# Tuning a minibinder against a phage head morphogenesis protein

Our target was a phage head morphogenesis domain-containing protein from Flavobacterium.

Target sequence: MKLNSTAEDDFLSRLITSYIRQLFDDREVTVEMQKKLFDYYYQELAKAVDVGYSPKFKMYDEALAVSFKKNIAEFSAFKATSFKNQLESLLIQDGKIAPWSAFKKLADDLHLDYNRRWLQTEYHQTVAVANMAQQWQQFEADADLYPNLKYNAVNDGRTREEHRAWDGLVLPINHPFWKKHLPPNDWGCRCNVTQTDEAVSKEIPEIKSKGAFANNPALSGKVFAENAYKKGLDADGVKESKELVSEFLVSKM

Starting minibinder: MNKKRLKRLIRIYEGLVEKYEKNVKKFNGNDDDDDDSFKLREDIMLLYLFIVEILKDIIEEYKKQ

The two are predicted to dock like this:
Amino acid sequence: MKLNSTAEDDFLSRLITSYIRQLFDDREVTVEMQKKLFDYYYQELAKAVDVGYSPKFKMYDEALAVSFKKNIAEFSAFKATSFKNQLESLLIQDGKIAPWSAFKKLADDLHLDYNRRWLQTEYHQTVAVANMAQQWQQFEADADLYPNLKYNAVNDGRTREEHRAWDGLVLPINHPFWKKHLPPNDWGCRCNVTQTDEAVSKEIPEIKSKGAFANNPALSGKVFAENAYKKGLDADGVKESKELVSEFLVSKM
Amino acid sequence: MNKKRLKRLIRIYEGLVEKYEKNVKKFNGNDDDDDDSFKLREDIMLLYLFIVEILKDIIEEYKKQ
Repeated sequence: MKLNSTAEDDFLSRLITSYIRQLFDDREVTVEMQKKLFDYYYQELAKAVDVGYSPKFKMYDEALAVSFKKNIAEFSAFKATSFKNQLESLLIQDGKIAPWSAFKKLADDLHLDYNRRWLQTEYHQTVAVANMAQQWQQFEADADLYPNLKYNAVNDGRTREEHRAWDGLVLPINHPFWKKHLPPNDWGCRCNVTQTDEAVSKEIPEIKSKGAFANNPALSGKVFAENAYKKGLDADGVKESKELVSEFLVSKM
Repeated sequence: MNKKRLKRLIRIYEGLVEKYEKNVKKFNGNDDDDDDSFKLREDIMLLYLFIVEILKDIIEEYKKQ
């Protein structure tokens, strides 16, 4: 599944080129430039929500979908502020303003991380988390026939070891396990859950989900339960990010 | 309490409410079956959620008095 079309890649490249140039020349970016970056992140991840939690789903909950998009807007604003702050840190090297060519080389590497690799991963994660909420609603609807859920592991490295401990685990849908351990349980996790009337398992392995993935999106209304970009910001950065969402909404909606 | 920050938060709140009301008027003029009505409803609900968030920020800023 592709994250972006070729036309969207061209738009992103032009936006980031202008963004990097403006930051270098002016030592800051305008609110309008920052809103454009936010808008790009938000639109991409909001599409991912709609892919995973389809408006055509017969039990589609508009309030849940909007809750996801609120969480995505917040995530996108913190991501945009994080990118700006990291880019700003590249302006000064060894106590001096870096030459353009040195700055641009480092800025391009940062761009590839934030706006290609990480955004693609975040897109796929958003689809998977949003789809788990859709599956959860279906599981609830069919619970009279299939009162239990079964965890099915898919092997991948270290995460594979933790998830293999849960492979075949069968628990009632109302068991607390499903509040914290629904897949995806890590970046790129392809584990799944299926409905079953199989007998409930006798023992549950004591394995802790990572905090960012300890989430049942149908219950929390969130795609990202924790925000790594927010954790890297000081109080002013957090305020700036919240204002960025609001300024975007006032001007663009 | 930072009176400048409180004043800015109130201006943002007023802007969000104005946009919310504009979108509600457009929605009431549309057929519920088209993509524009779906998008408008989504925008209205999202604006509502962020109006609630800005109100929380205003209350917290006010409590710093």

Nothing was measured in a lab: every structure and outcome here was a computed prediction.

## L16M

We begin with L16M against the working design, at this point the starting binder: a large advantage to the working design in predicted binding. L16, in the binder's first helix, had rested against the target's hydrophobic L249 and V250. The variant was modelled in a different pose, where M16 only grazed target Q134. Methionine is hydrophobic too, so leucine's compact, branched shape may have been what mattered. L16 stayed.

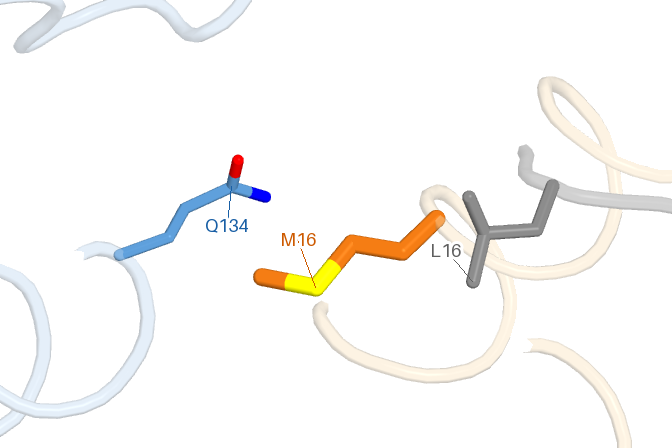
L16M and target Q134, with the two designs superimposed, the old side chain in gray, the new one in orange and the target residue in blue. Only one of the repeated predictions is pictured each time, with dashes for its possible hydrogen bonds; the description keeps to bonds found in a majority of the models.

## E53V

When the binder took on E53V, its predicted engagement with the target was impaired. E53, in the second helix, had lain along target K70 and formed a salt bridge with it, whereas valine hardly reached that lysine. The mutation did remove a negative charge near target E74, but the salt bridge was probably worth more than that relief. Binder L16 and K19 also lost some packing, and the variant was set aside.

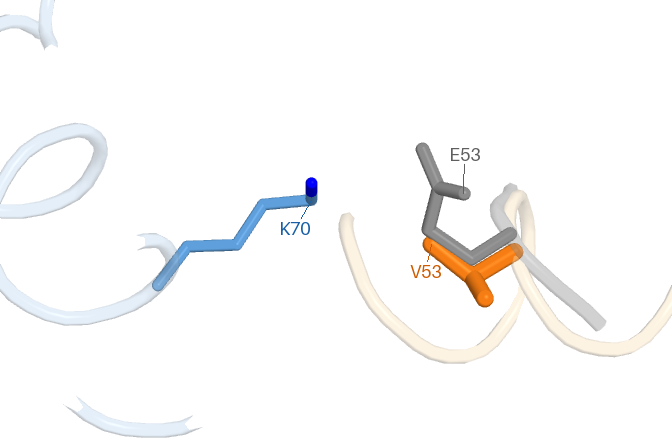
The binder's E53V mutation beside target K70.

## F50Y

F50Y appeared highly detrimental to predicted binding. F50 sat in the binder's second helix, touching target K70, A73 and E74 on one side and V245 and L249 on the other. With tyrosine, the binder could not be placed on the target with any confidence. Notice that the only addition was a hydroxyl group, which suggests a snug site with little room for a polar tip. F50 was retained.

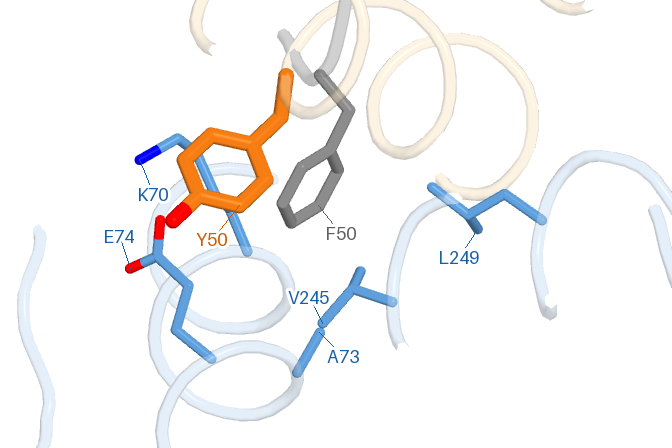
F50Y overlaid among target K70, A73, E74, V245 and L249.

## D43V

As for D43V, the binder ended up with far worse predicted binding. D43, in the second helix, had leaned on target M253, and the valine variant had no reliable placement. You might expect a hydrophobic residue to suit a neighboring methionine. Perhaps valine's branching close to the backbone fitted poorly here, but the contacts did not explain so large a loss. The mutation was dropped.

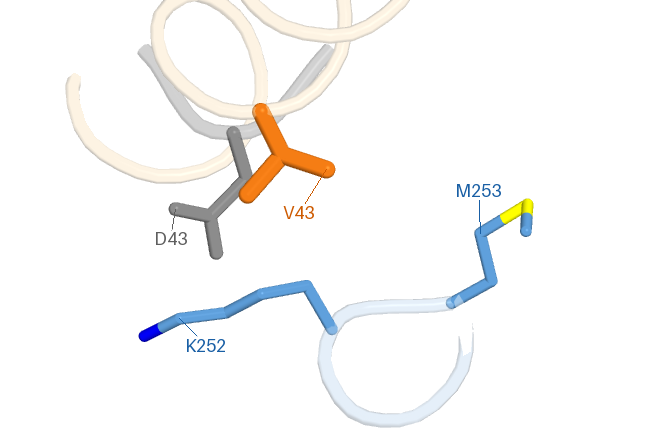
D43V shown with target K252 and M253.

## L47Q

L47Q versus the working design: the prediction went to the working design by a wide margin. L47, also in the binder's second helix, had been another partner of target M253. With glutamine, the binder adopted a different pose, and Q47 lay against target V51, Y123 and V127. A polar amide was presumably a poor substitute for leucine beside that methionine. L47 remained.

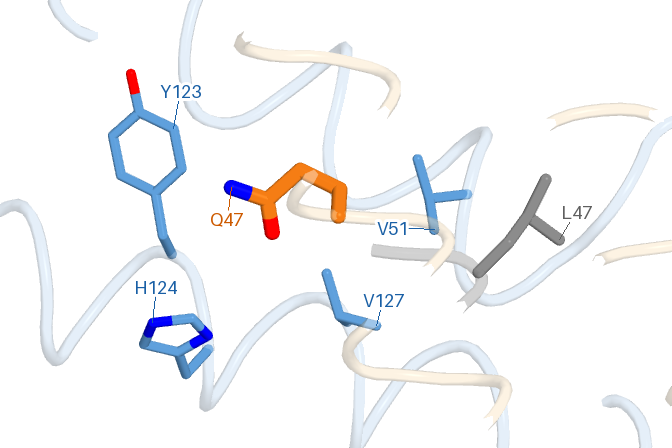
L47Q overlaid near target V51, Y123, H124 and V127.

## L16A

With L16A, the binder's engagement was expected to be severely impaired. Leucine had reached from the first helix to target L249 and V250, while the alanine variant yielded no trustworthy pose. Alanine suits a helix well, so the likelier problem was that a single methyl group could not cover this hydrophobic patch. The working design kept its leucine.

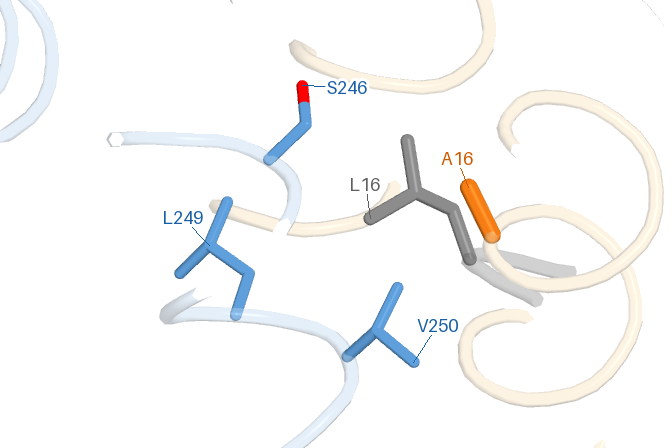
L16A overlaid beside target S246, L249 and V250.

## F50N

F50N appeared detrimental to computed binding. The phenylalanine ring had spanned the target helices bearing A73 and V245. Without it, the binder shifted to another pose, where N50 touched target K202 and hydrogen-bonded to its backbone. A small polar side chain probably could not replace the ring's broad nonpolar surface, and the variant went no further.

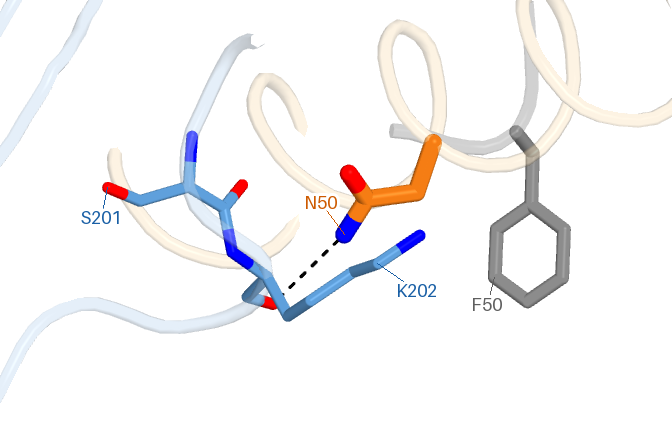
F50N overlaid near target S201 and K202.

## L46V

As for L46V, it left the binder with much poorer modelled binding. From the second helix, L46 had contacted target V66, K70 and M253. Valine, one carbon shorter, kept V66 and M253 but no longer reached K70. Elsewhere, despite some new hydrogen bonds, binder D57 lost its salt bridge to target K242, and L16 came away from target L249. The shorter side chain may have altered how both binder helices were seated. L46 stayed.

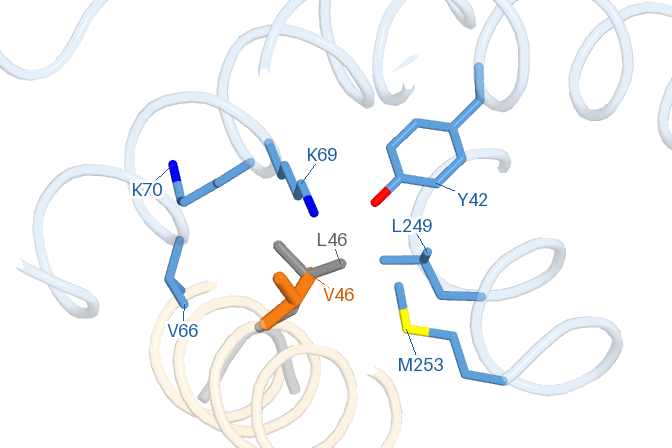
L46V among target Y42, V66, K69, K70, L249 and M253.

## D43K

D43K against the working design: advantage to the variant in predicted binding. Lysine lay against target M253, as aspartate had, and N23 in the binder's first helix gained a hydrogen bond to the M253 backbone.

Remember that valine had also removed the negative charge here and fared badly, so charge removal alone was an unlikely explanation. Lysine offers a flexible hydrocarbon stem for the methionine and a charged tip that can stay in water, and it is comfortable in a helix. That combination may have helped. D43K entered the working design.

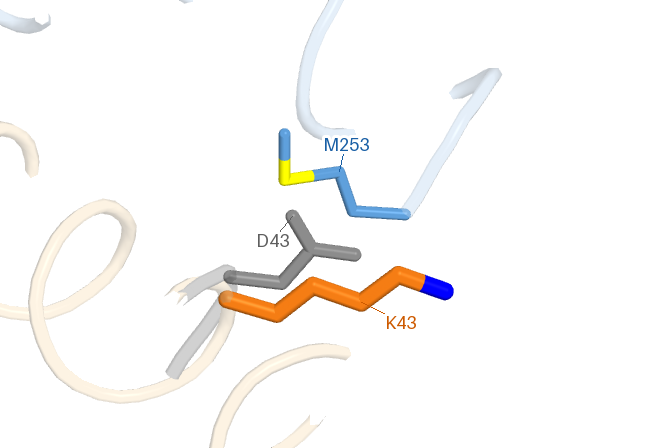
The binder's D43K mutation next to target M253.

## R8K

When the binder took on R8K, its predicted engagement was essentially preserved. R8, in the first helix, had formed a salt bridge with target E243. Lysine kept that bridge, settled against E243 and also paired with target E247, while binder L9 lost its contact with E243. Either positive side chain seemed to suit this acidic patch. With no clear gain, R8 stayed.

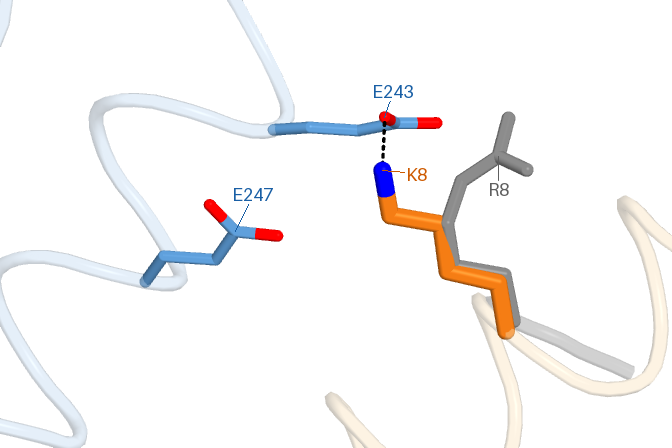
R8K facing target E243 and E247.

## F50Y

F50Y, now alongside K43, appeared detrimental to predicted binding. This time there was a pose to inspect. Y50 kept target K70, V245 and L249 and hydrogen-bonded to the K70 backbone, but gave up phenylalanine's contacts with A73 and E74. Binder I12 also lost its packing against target E243, S246 and E247. Making room for the hydroxyl apparently cost more than the hydrogen bond returned, and the mutation was not kept.

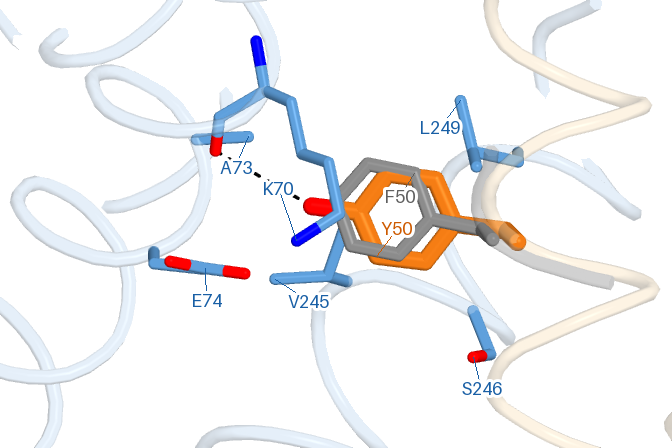
F50Y with target K70, A73, E74, V245, S246 and L249.

## L9E

As for L9E, the binder was predicted to bind far worse. L9, in the first helix, had rested on target E243, and with glutamate no dependable pose emerged. The mutation would put a negative charge beside an acidic residue that binder R5 and R8 already paired with, so repulsion is a reasonable guess. L9 was retained.

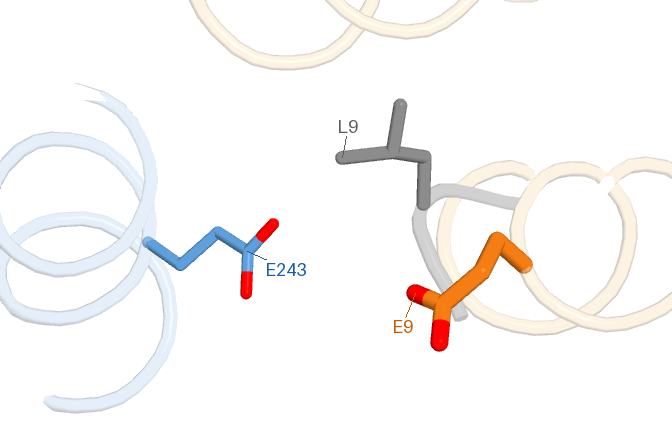
L9E overlaid next to target E243.

## I12L

I12L versus the working design: predicted binding favored the variant. At this first-helix position, both side chains touched target E243, S246 and E247, but with leucine, nearby binder L16 gained a contact with S246. Leucine has the same atoms as isoleucine, branches farther from the backbone and generally suits helices better. It may have let this helix settle more comfortably on the target. I12L joined D43K in the working design.

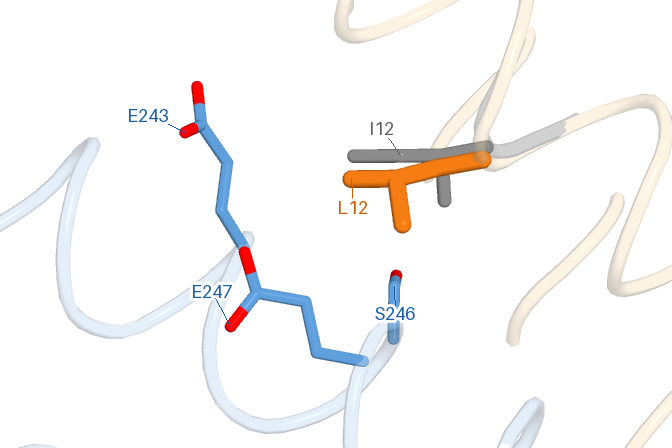
I12L against target E243, S246 and E247.

## L16M

When this updated binder took on L16M, its computed engagement was greatly impaired. L16 had by now been touching target S246, L249 and V250, whereas methionine held no consistent contact with the target. The changes at binder positions 12 and 43 had apparently not relaxed the preference for leucine's shape. The variant was discarded.

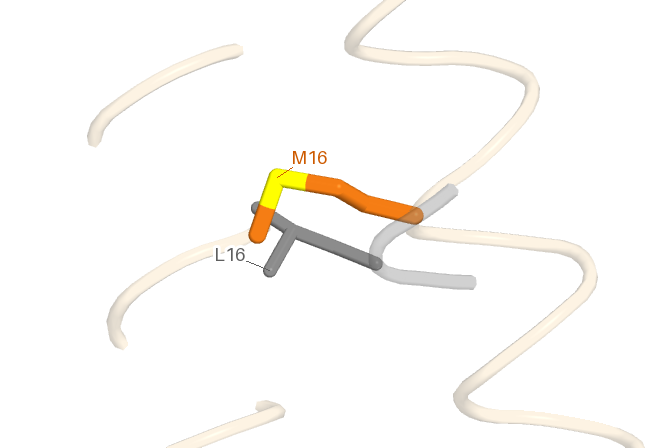
L16M in the binder, with the two designs superimposed.

## F50Y

F50Y, with both L12 and K43 present, appeared strongly detrimental to modelled binding. Tyrosine again kept target K70, V245 and L249 while losing A73 and E74, and here it made no backbone hydrogen bond. Binder E53 was no longer close to the like charge of target E74, but that evidently did not compensate. The plain ring seemed the better fit, and it stayed.

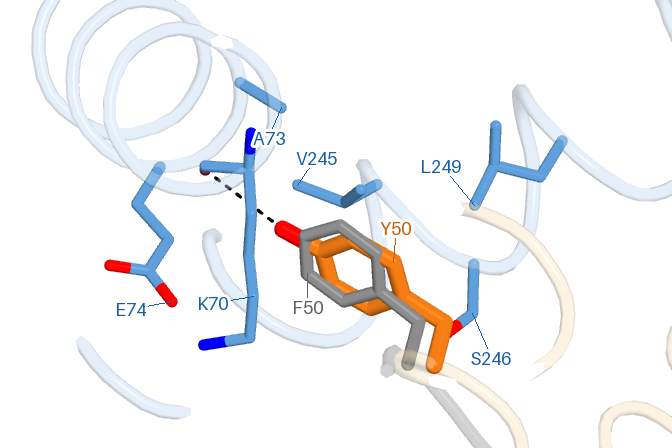
F50Y surrounded by target K70, A73, E74, V245, S246 and L249.

## L16Q

As for L16Q, the binder ended up with much weaker predicted binding. Leucine's contacts with target S246, L249 and V250 gave way to a complex too uncertain to interpret. Glutamine is similar in size but polar and, like methionine and alanine, lacks leucine's forked hydrocarbon tip. Together these variants suggested that the patch selected for both shape and hydrophobicity. L16 was kept.

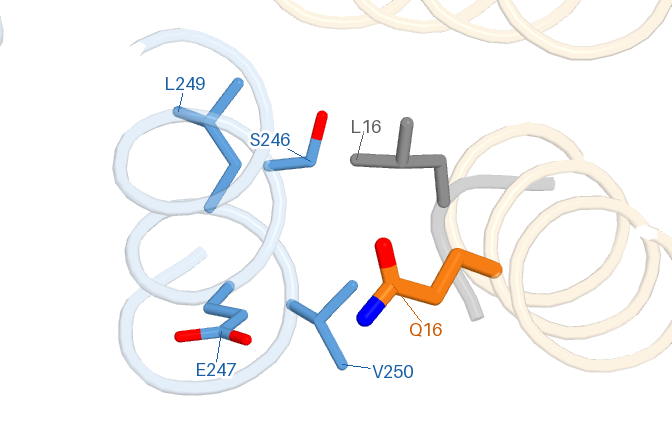
L16Q overlaid beside target S246, E247, L249 and V250.

## K19R

K19R against the working design: roughly a tie in predicted binding. K19, in the binder's first helix, had hydrogen-bonded to the backbone of target V250 and lain against V250 and M253. Arginine did the same, probably because both residues carry a hydrogen-bond donor on a long stem. The working design kept K19.

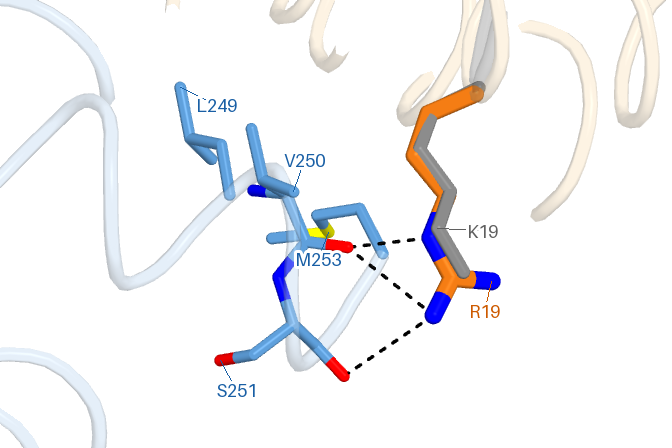
K19R with target L249, V250, S251 and M253.

## The resulting design

The best design overall carried I12L and D43K. It was predicted to bind far better than the starting binder, and its interface was modelled with confidence.

Final sequence: MNKKRLKRLIRLYEGLVEKYEKNVKKFNGNDDDDDDSFKLREKIMLLYLFIVEILKDIIEEYKKQ

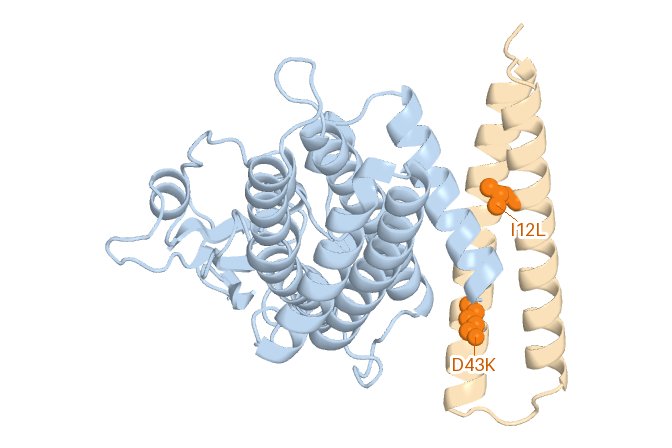
The whole final complex, with the target in pale blue, the binder in pale orange and the side chains changed by I12L and D43K as orange spheres.

## What this target wants from a binder

So what should you take away? The predictions favored a closely fitted hydrophobic center: binder F50 between target A73, V245 and L249, L16 on target L249 and V250, L46 reaching target V66 and K70, and L47 on target M253. Every replacement tried at these positions fared worse, even the conservative ones.

Around that center, they favored leucine over isoleucine at binder position 12, lysine over aspartate or valine at 43, and glutamate over valine at 53, opposite target K70. Lysine and arginine served about equally at binder position 8, facing target E243, and at 19, by the backbone of target V250.

The predictions argued against shortening binder L16 or L46, exchanging L16 for methionine, putting polar groups at 16, 47 or 50, and placing an acid at 9 beside target E243. The predicted gains came from leaving the hydrophobic center intact and adjusting the side chains next to it.